Mutations in a nanobody directed at a DUF4189 domain-containing protein

The target is a DUF4189 domain-containing protein from Pseudomonadota.

Target sequence: MKRPTFALLGLMLTLSAPHALAQDAVIGRYGHHVYVMVPTDKAGNRAYVQRAAANACEGKSLCHASVWAESLDRPEGAPPHPRYEENKLAAFQRNRNAGVEASHSINCRLFARDINVPCLAGTE

Starting nanobody, numbered sequentially like the target: QVQLQESGGGLVQAGGSLRLSCAASGRTSRIYATGWFRQAPGKEREFVAAINFIGGETKYVDSVKGRFTISRDNSKNTVYLEMNSLKPEDTAVYYCGANVKRLSGDYTPEDFDYWGQGTQVTVSS

Folding the sequences together gives this model.
């Protein structure tokens, strides 16, 4: 069962209190790259993570999306420092000029291998 | 390349509480789960509790459910085990272990790649 979205109850008491991420968030953009963070309760769900990556590129003919978990070491801005690559959950690319409608990659250290989905480099 | 340090053990009366800490240092960005295990004299190391950092899921051995709570503070690279309603049979050396790969299901010692040196918990009658 999904965790409920945080409600208004806490806002009147502690305006500075941190909130757990309730939805996907865009960390930033750089060129044709979109960098996305998913909530903790979604990060272990490979199908969700792959959809989040593809959704970040919705409506674009040339786009690369990369996805991280809020719960792991992850970028706070764009472009991400290379040190964050090891915890990237998934990537998606579209390049309609080159005939690539949808190309997914997953972190194979963190998700079970899928014969139809390549591993992100360094995660085999 | 990951170092773990347990703290918070000690002597406590039955019914009491303790909070154990597992502080991680080194290449902590590769830790994907932390588990607590315990070992009483003459026994095998047994699973107590674990937290999966990717999805936030927690798991407990049945004998501690409702009494123990595992939690994480990633800003300090520390995982906690809150132990309430302690019983003499909880007496053991408690170890934390870190997993740097995908967990394979049931939490066994083989799933954990790095270990601390342990902290003694003694529960007197």
């Amino acid at each position: 069962m999904k965790r409920p979205t945080f409600a208004l109850l806490g806002l009147m008491l502690t305006l500075s209190a941190p909130h757990a991420l309730a939805q996907d968030a865009v960390i930033g953009r750089y060129g044709h790259h979109v960098y996305v963070m998913v909530p903790t309760d979604k990060a272990g769900n490979r199908a969700y993570v792959q959809r989040a990556a593809a959704n970040a590129c919705e409506g674009k003919s040339l786009c690369h999306a990369s996805v991280w978990a809020e719960s792991l070491d992850r970028p706070e801005g764009a472009p991400p420092h290379p040190r964050y690559e090891e915890n990237k959950l998934a990537a998606f690319q579209r390049n309609r000029n080159a005939g690539v409608e949808a190309s997914h990659s997953i972190n194979c250290r963190l998700f079970a291998r899928d014969i139809n989905v390549p591993c992100l480099a360094g995660t085999e | 390349q990951v170092q773990l340090q347990e703290s918070g053990g000690g002597l406590v009366q039955a019914g009491g509480s303790l909070r154990l800490s597992c502080a991680a240092s080194g290449r902590t960005s590769r830790i994907y789960a932390t588990g607590w295990f315990r070992q009483a004299p003459g026994k095998e190391r047994e699973f107590v509790a674990a937290i999966n950092f990717i999805g936030g899921e927690t798991k407990y051995v049945d004998s501690v459910k409702g009494r123990f709570t595992i939690s994480r503070d990633n800003s300090k690279n520390t995982v906690y085990l809150e132990m309430n309603s302690l019983k003499p049979e909880d007496t053991a050396v408690y170890y934390c272990g870190a997993n740097v790969k995908r967990l394979s299901g049931d939490y066994t010692p083989e799933d954990f790649d790095y270990w601390g040196q342990g902290t003694q918990v003694t529960v007197s009658s």

The structures and binding effects described here all come from computation, and none has been measured.

Design 1. In this binder, Ile54 to Val is predicted to reduce binding. Ile54, in CDR2, rests against the target's Ala43, Leu72 and Leu110 and forms a backbone hydrogen bond with its Ser71. Valine keeps the branched, nonpolar character but is one carbon smaller, and the variant has no reliable docked structure. The shorter side chain probably fills this hydrophobic patch less well. The starting design remains the baseline.

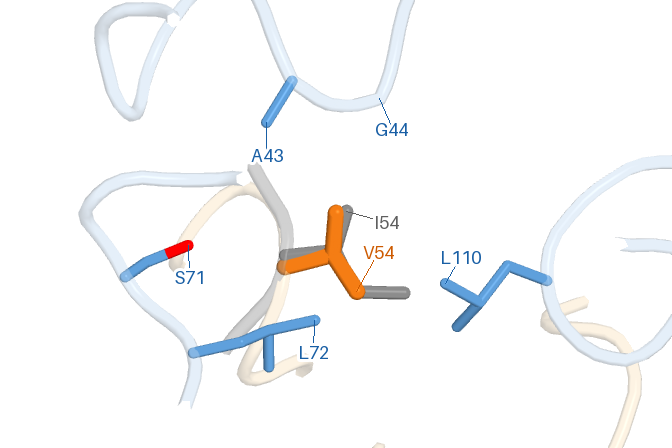
Ile54 to Val, with the old side chain in gray, the new one in orange, and target residues Ala43, Gly44, Ser71, Leu72 and Leu110 in blue. Only one of the repeated predictions is pictured each time, with dashes for its possible hydrogen bonds; a bond that most other predictions lack is treated as absent in the text.

Design 2. For Ile31 to Trp together with Ile54 to Val, the computed effect on binding is strongly unfavorable. Ile31, in CDR1, only grazes the target's Leu72, and neither new side chain can be placed with confidence. The loss exceeds that from Val54 alone, which suggests that the bulky tryptophan adds a penalty of its own.

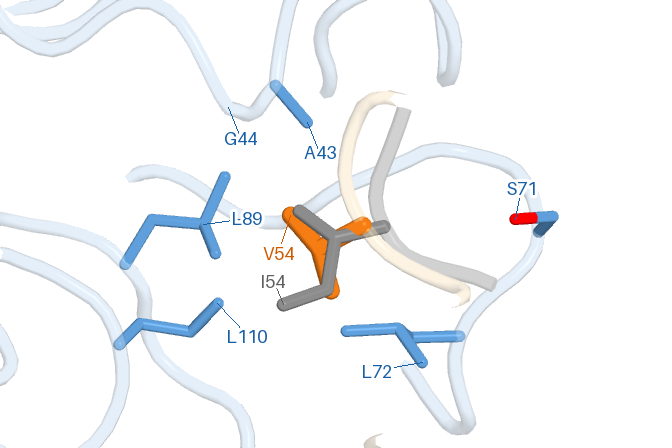
Ile54 to Val, with target residues Ala43, Gly44, Ser71, Leu72, Leu89 and Leu110.

Design 3. Modelling Phe53 to Thr with Arg102 to Asp gives greatly impaired binding to the target. In the baseline, Phe53 of CDR2 has a backbone hydrogen bond to the target's Ser71, while Arg102 of CDR3 pairs backbone to backbone with the target's Arg109 and leans on its Phe111. No dependable complex emerges for the variant. Both side chains shrink and one reverses its charge, but their effects cannot be separated.

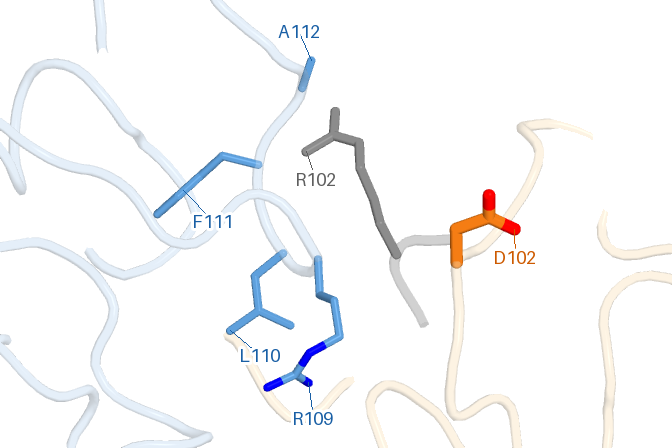
Arg102 to Asp, laid onto the earlier design's pose, with target residues Arg109, Leu110, Phe111 and Ala112.

Design 4. In this binder, Leu103 to Pro boosts predicted binding. Neither residue makes lasting contact with the target from this CDR3 position, so direct contacts do not explain the gain. Proline restricts backbone rotation and may steady the loop beside the binder's Arg102. The mutation is carried forward into a new baseline.

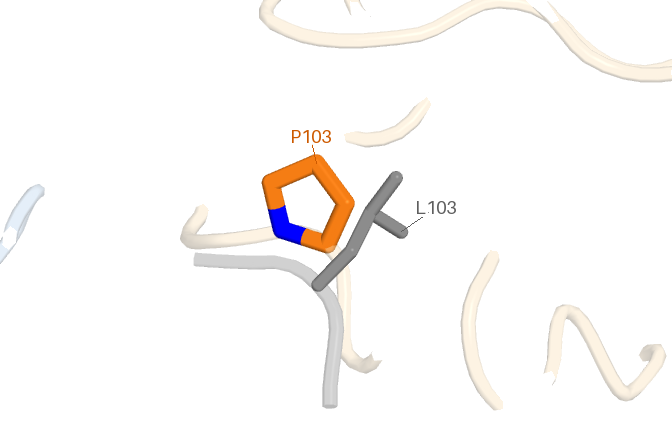
Leu103 to Pro, with no target residue close enough to be drawn.

Design 5. The expected effect of Ile54 to Asp on binding is highly unfavorable. Isoleucine lies among the target's Ala43, Leu72 and Leu110, whereas the aspartate variant finds no well-defined position. A carboxylate is costly to strip of water, and these nonpolar neighbors would probably offer it little in return.

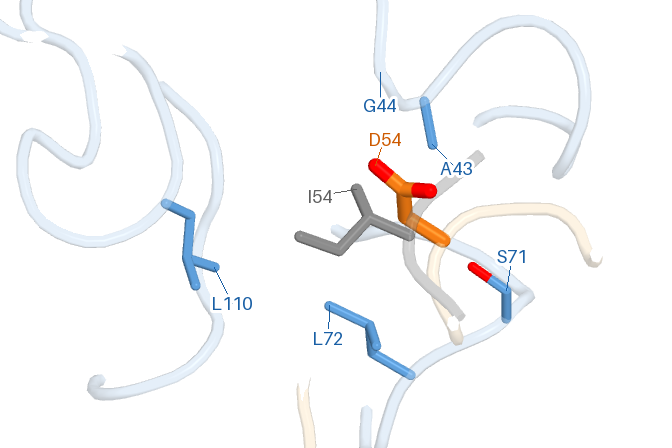
Ile54 to Asp, overlaid on the earlier pose, with target residues Ala43, Gly44, Ser71, Leu72 and Leu110.

Design 6. The model's output for Arg30 to Asn with Arg102 to Tyr is severely impaired binding. Arg30, in CDR1, lies against the target's Glu86, though close to the like charge of its Arg109. In the current baseline, the binder's Arg102 extends over the target's Leu110, Phe111 and Ala112. The variant's contacts are uncertain. Two long, flexible, positive side chains are lost at once, and either loss could be responsible.

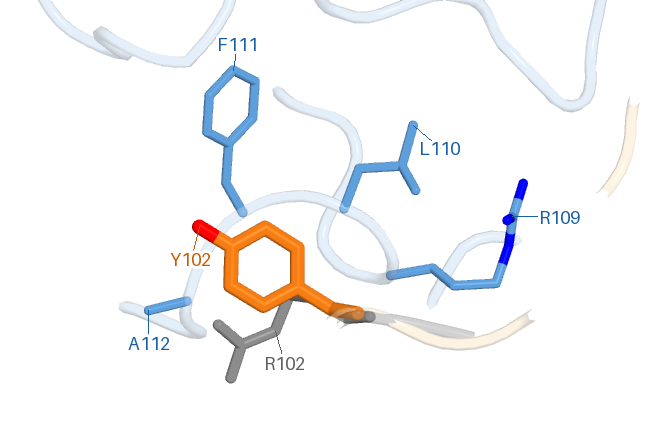
Arg102 to Tyr, overlaid on the earlier pose, with target residues Arg109, Leu110, Phe111 and Ala112.

Design 7. Here, Ser29 to Ala is predicted to reduce binding sharply. Ser29, in CDR1, touches the target's Asp73, hydrogen-bonds to its Glu86 and makes a backbone hydrogen bond to its Asn87. Alanine lacks only the hydroxyl group, yet the variant cannot be docked reliably. Loss of the bond to Glu86 is the likeliest cause.

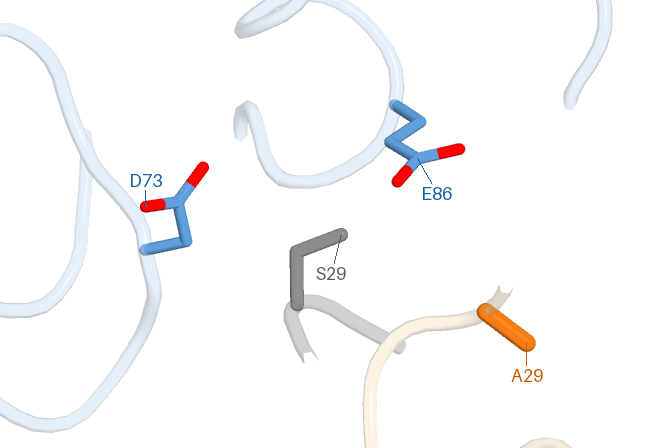
Ser29 to Ala, laid onto the earlier pose, with target residues Asp73 and Glu86.

Design 8. For Arg30 to Ser with Gly55 to Leu, the modelled effect on binding is very unfavorable. Serine has much less reach than the arginine that meets the target's Glu86. Gly55, in CDR2, just brushes the target's Thr40, Asp41 and Gly44, so leucine might crowd that surface or strain the loop. With two mutations and no trustworthy bound structure, the cause remains open.

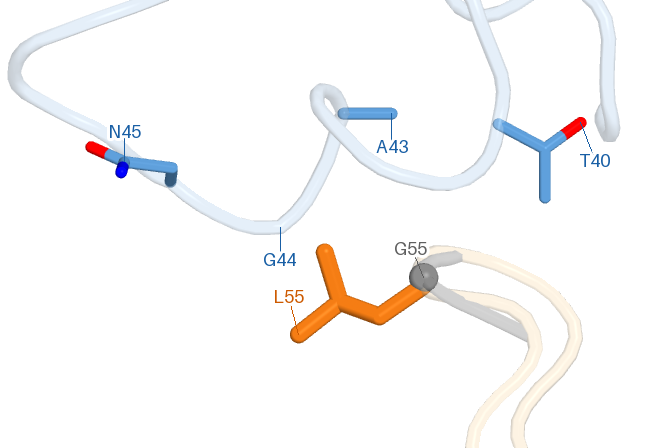
Gly55 to Leu, laid onto the earlier pose, with target residues Thr40, Ala43, Gly44 and Asn45.

Design 9. Modelling Arg102 to Val yields much weaker binding to the target. Arginine spans the target's Leu110, Phe111 and Ala112, while the valine variant has no clear binding geometry. This single mutation shows that the position matters by itself. Aspartate and tyrosine also appear here in poorer designs, consistent with a need for arginine's reach, flexibility or charge.

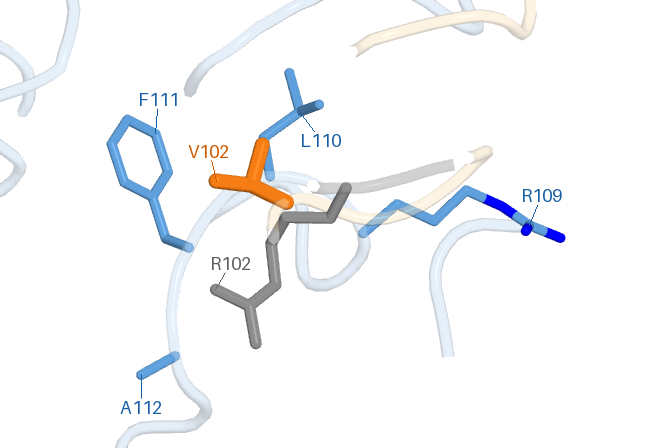
Arg102 to Val, with target residues Arg109, Leu110, Phe111 and Ala112.

Design 10. In this binder, Asn99 to Ala is predicted to boost binding greatly. This CDR3 position has no persistent target contact before or after, but the interface shifts elsewhere. The binder's Arg30 gains a backbone hydrogen bond to the target's Arg109, and Ile54 trades the target's Leu72 for its Gly44 and Leu89. The binder's Tyr32 also leaves Leu72 and loses a hydrogen bond to the target's Asn87. The small alanine may let the loops settle differently. This design becomes the baseline, with Pro103 retained.

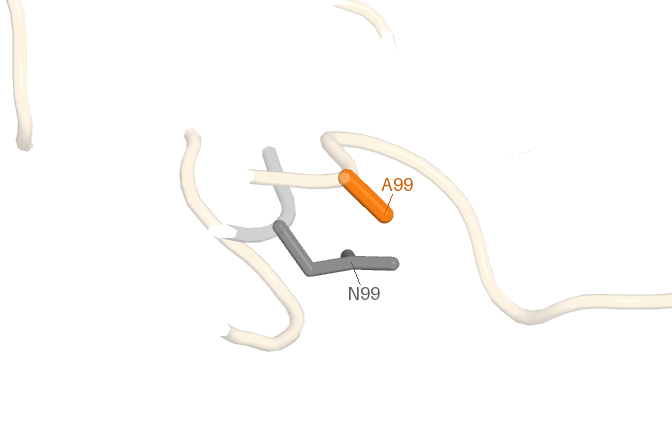
Asn99 to Ala, with no target residue near enough to be shown.

Design 11. The computed effect of Arg30 to Tyr with Ile54 to Leu on binding is favorable. Tyr30 keeps the packing against the target's Glu86 and Arg109, and the backbone hydrogen bond to the latter. It gives up a salt bridge with Glu86 but removes a positive charge from beside Arg109. Leu54 preserves the contacts with the target's Ala43, Gly44, Ser71, Leu89 and Phe111, and adds Leu110. Less repulsion, fuller packing or both may account for the gain. Both mutations join the baseline.

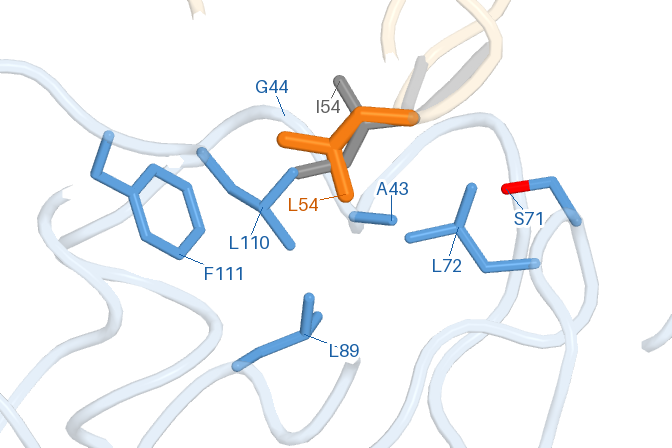
Ile54 to Leu, with target residues Ala43, Gly44, Ser71, Leu72, Leu89, Leu110 and Phe111.

Design 12. The model's output for Ser29 to Gln is greatly impaired binding. Glutamine retains the contact with the target's Asp73 and the backbone bond to its Asn87, but loses the hydrogen bond to its Glu86. The binder's Arg27 also loses its salt bridge to Glu86, and Tyr30 stops packing against the target's Arg109. Taken with the alanine result, this suggests that the site needs a hydrogen-bonding group on a short side chain.

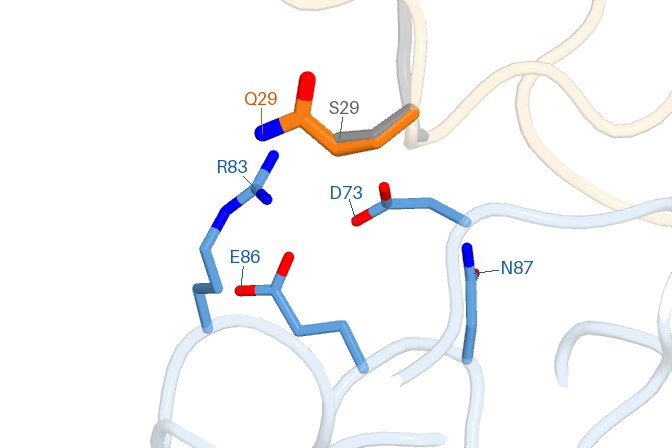
Ser29 to Gln, with target residues Asp73, Arg83, Glu86 and Asn87.

Design 13. In this binder, Lys101 to Tyr reduces predicted binding by a wide margin. Both residues lie against the target's Arg109 from this CDR3 position, so the contacts leave the loss unexplained. Lysine's charge or flexibility may supply something that a rigid, neutral ring cannot.

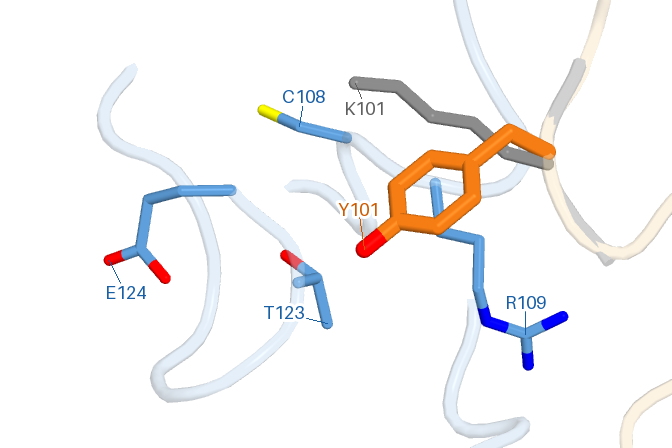
Lys101 to Tyr, with target residues Cys108, Arg109, Thr123 and Glu124.

Design 14. For Lys101 to Asp, the expected effect on binding is strongly unfavorable. An acid might seem a natural partner for the target's Arg109, which lysine touches, but no convincing complex results. With tyrosine also faring poorly, the position appears to prefer a long, flexible, positive side chain.

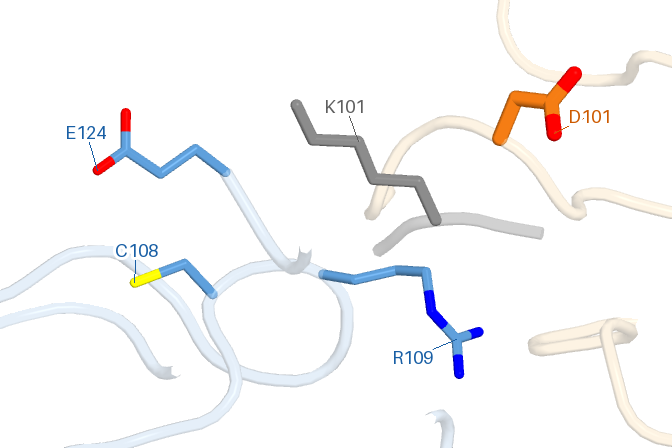
Lys101 to Asp, overlaid on the earlier pose, with target residues Cys108, Arg109 and Glu124.

Design 15. Modelling Arg27 to Asn gives far weaker binding to the target. Arg27, in CDR1, forms a salt bridge with the target's Glu86, whereas the shorter, neutral asparagine holds no stable contact. The binder's Tyr30 also loses its packing against the target's Arg109, so the salt bridge may help to position the rest of the loop.

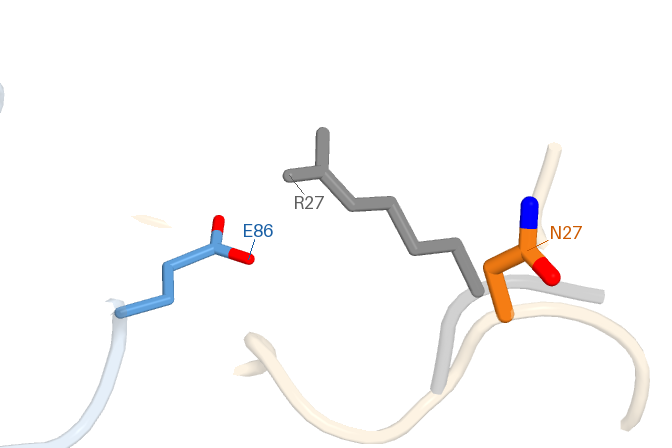
Arg27 to Asn, with target residue Glu86.

Design 16. Here, Phe53 to Val with Leu54 to Gln is predicted to reduce binding steeply. Both original residues make backbone hydrogen bonds to the target's Ser71, and Leu54 nestles among its Ala43, Gly44, Leu89, Leu110 and Phe111. The variant's placement is unresolved. A polar amide probably suits that patch poorly, although losing the neighboring aromatic ring may also contribute.

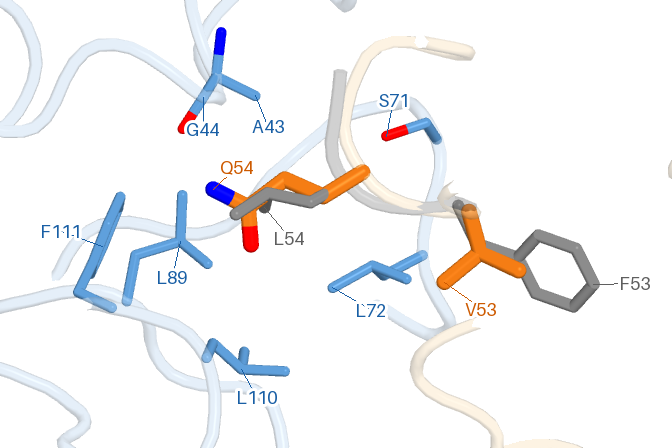
Leu54 to Gln and Phe53 to Val, laid onto the earlier pose, with target residues including Ala43, Ser71, Leu89, Leu110 and Phe111.

The best design overall is design 11, which carries Arg30 to Tyr, Ile54 to Leu, Asn99 to Ala and Leu103 to Pro. Its predicted binding is far better than that of the starting nanobody, and its interface is modelled with confidence.

Final sequence: QVQLQESGGGLVQAGGSLRLSCAASGRTSYIYATGWFRQAPGKEREFVAAINFLGGETKYVDSVKGRFTISRDNSKNTVYLEMNSLKPEDTAVYYCGAAVKRPSGDYTPEDFDYWGQGTQVTVSS

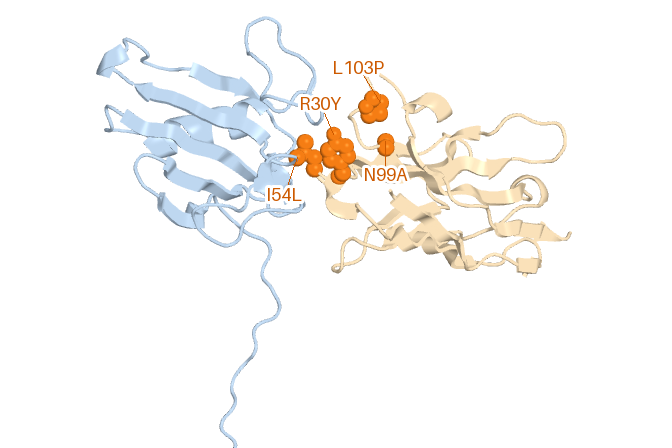
The whole final complex, with the target in pale blue, the binder in pale orange and the side chains that differ from the start as orange spheres.

The predictions favor a binder that meets the target's Glu86 with polar groups from CDR1: Arg27 for a salt bridge and Ser29 for a hydrogen bond. Beside them, Tyr30 lies against the target's Glu86 and Arg109, and Tyr32 against its Leu110. In CDR2, they favor leucine or isoleucine at position 54 to cover the nonpolar patch around the target's Ala43, Leu89, Leu110 and Phe111, although the advantage of Leu54 is seen only together with Tyr30. The binder's Phe53, Leu54 and framework Arg72 hold the target's Ser71 through hydrogen bonds involving backbone atoms.

In CDR3, the predictions favor the long, positive Lys101 and Arg102 along the target's Arg109 to Phe111 segment, with backbone hydrogen bonds from Val100 and Arg102 to Arg109. They also favor Ala99 and Pro103, which probably act through loop shape. The changes to avoid are shorter or polar residues at binder position 54, loss of the small hydroxyl side chain at 29, and neutral or acidic replacements for the basic residues at 27, 101 and 102.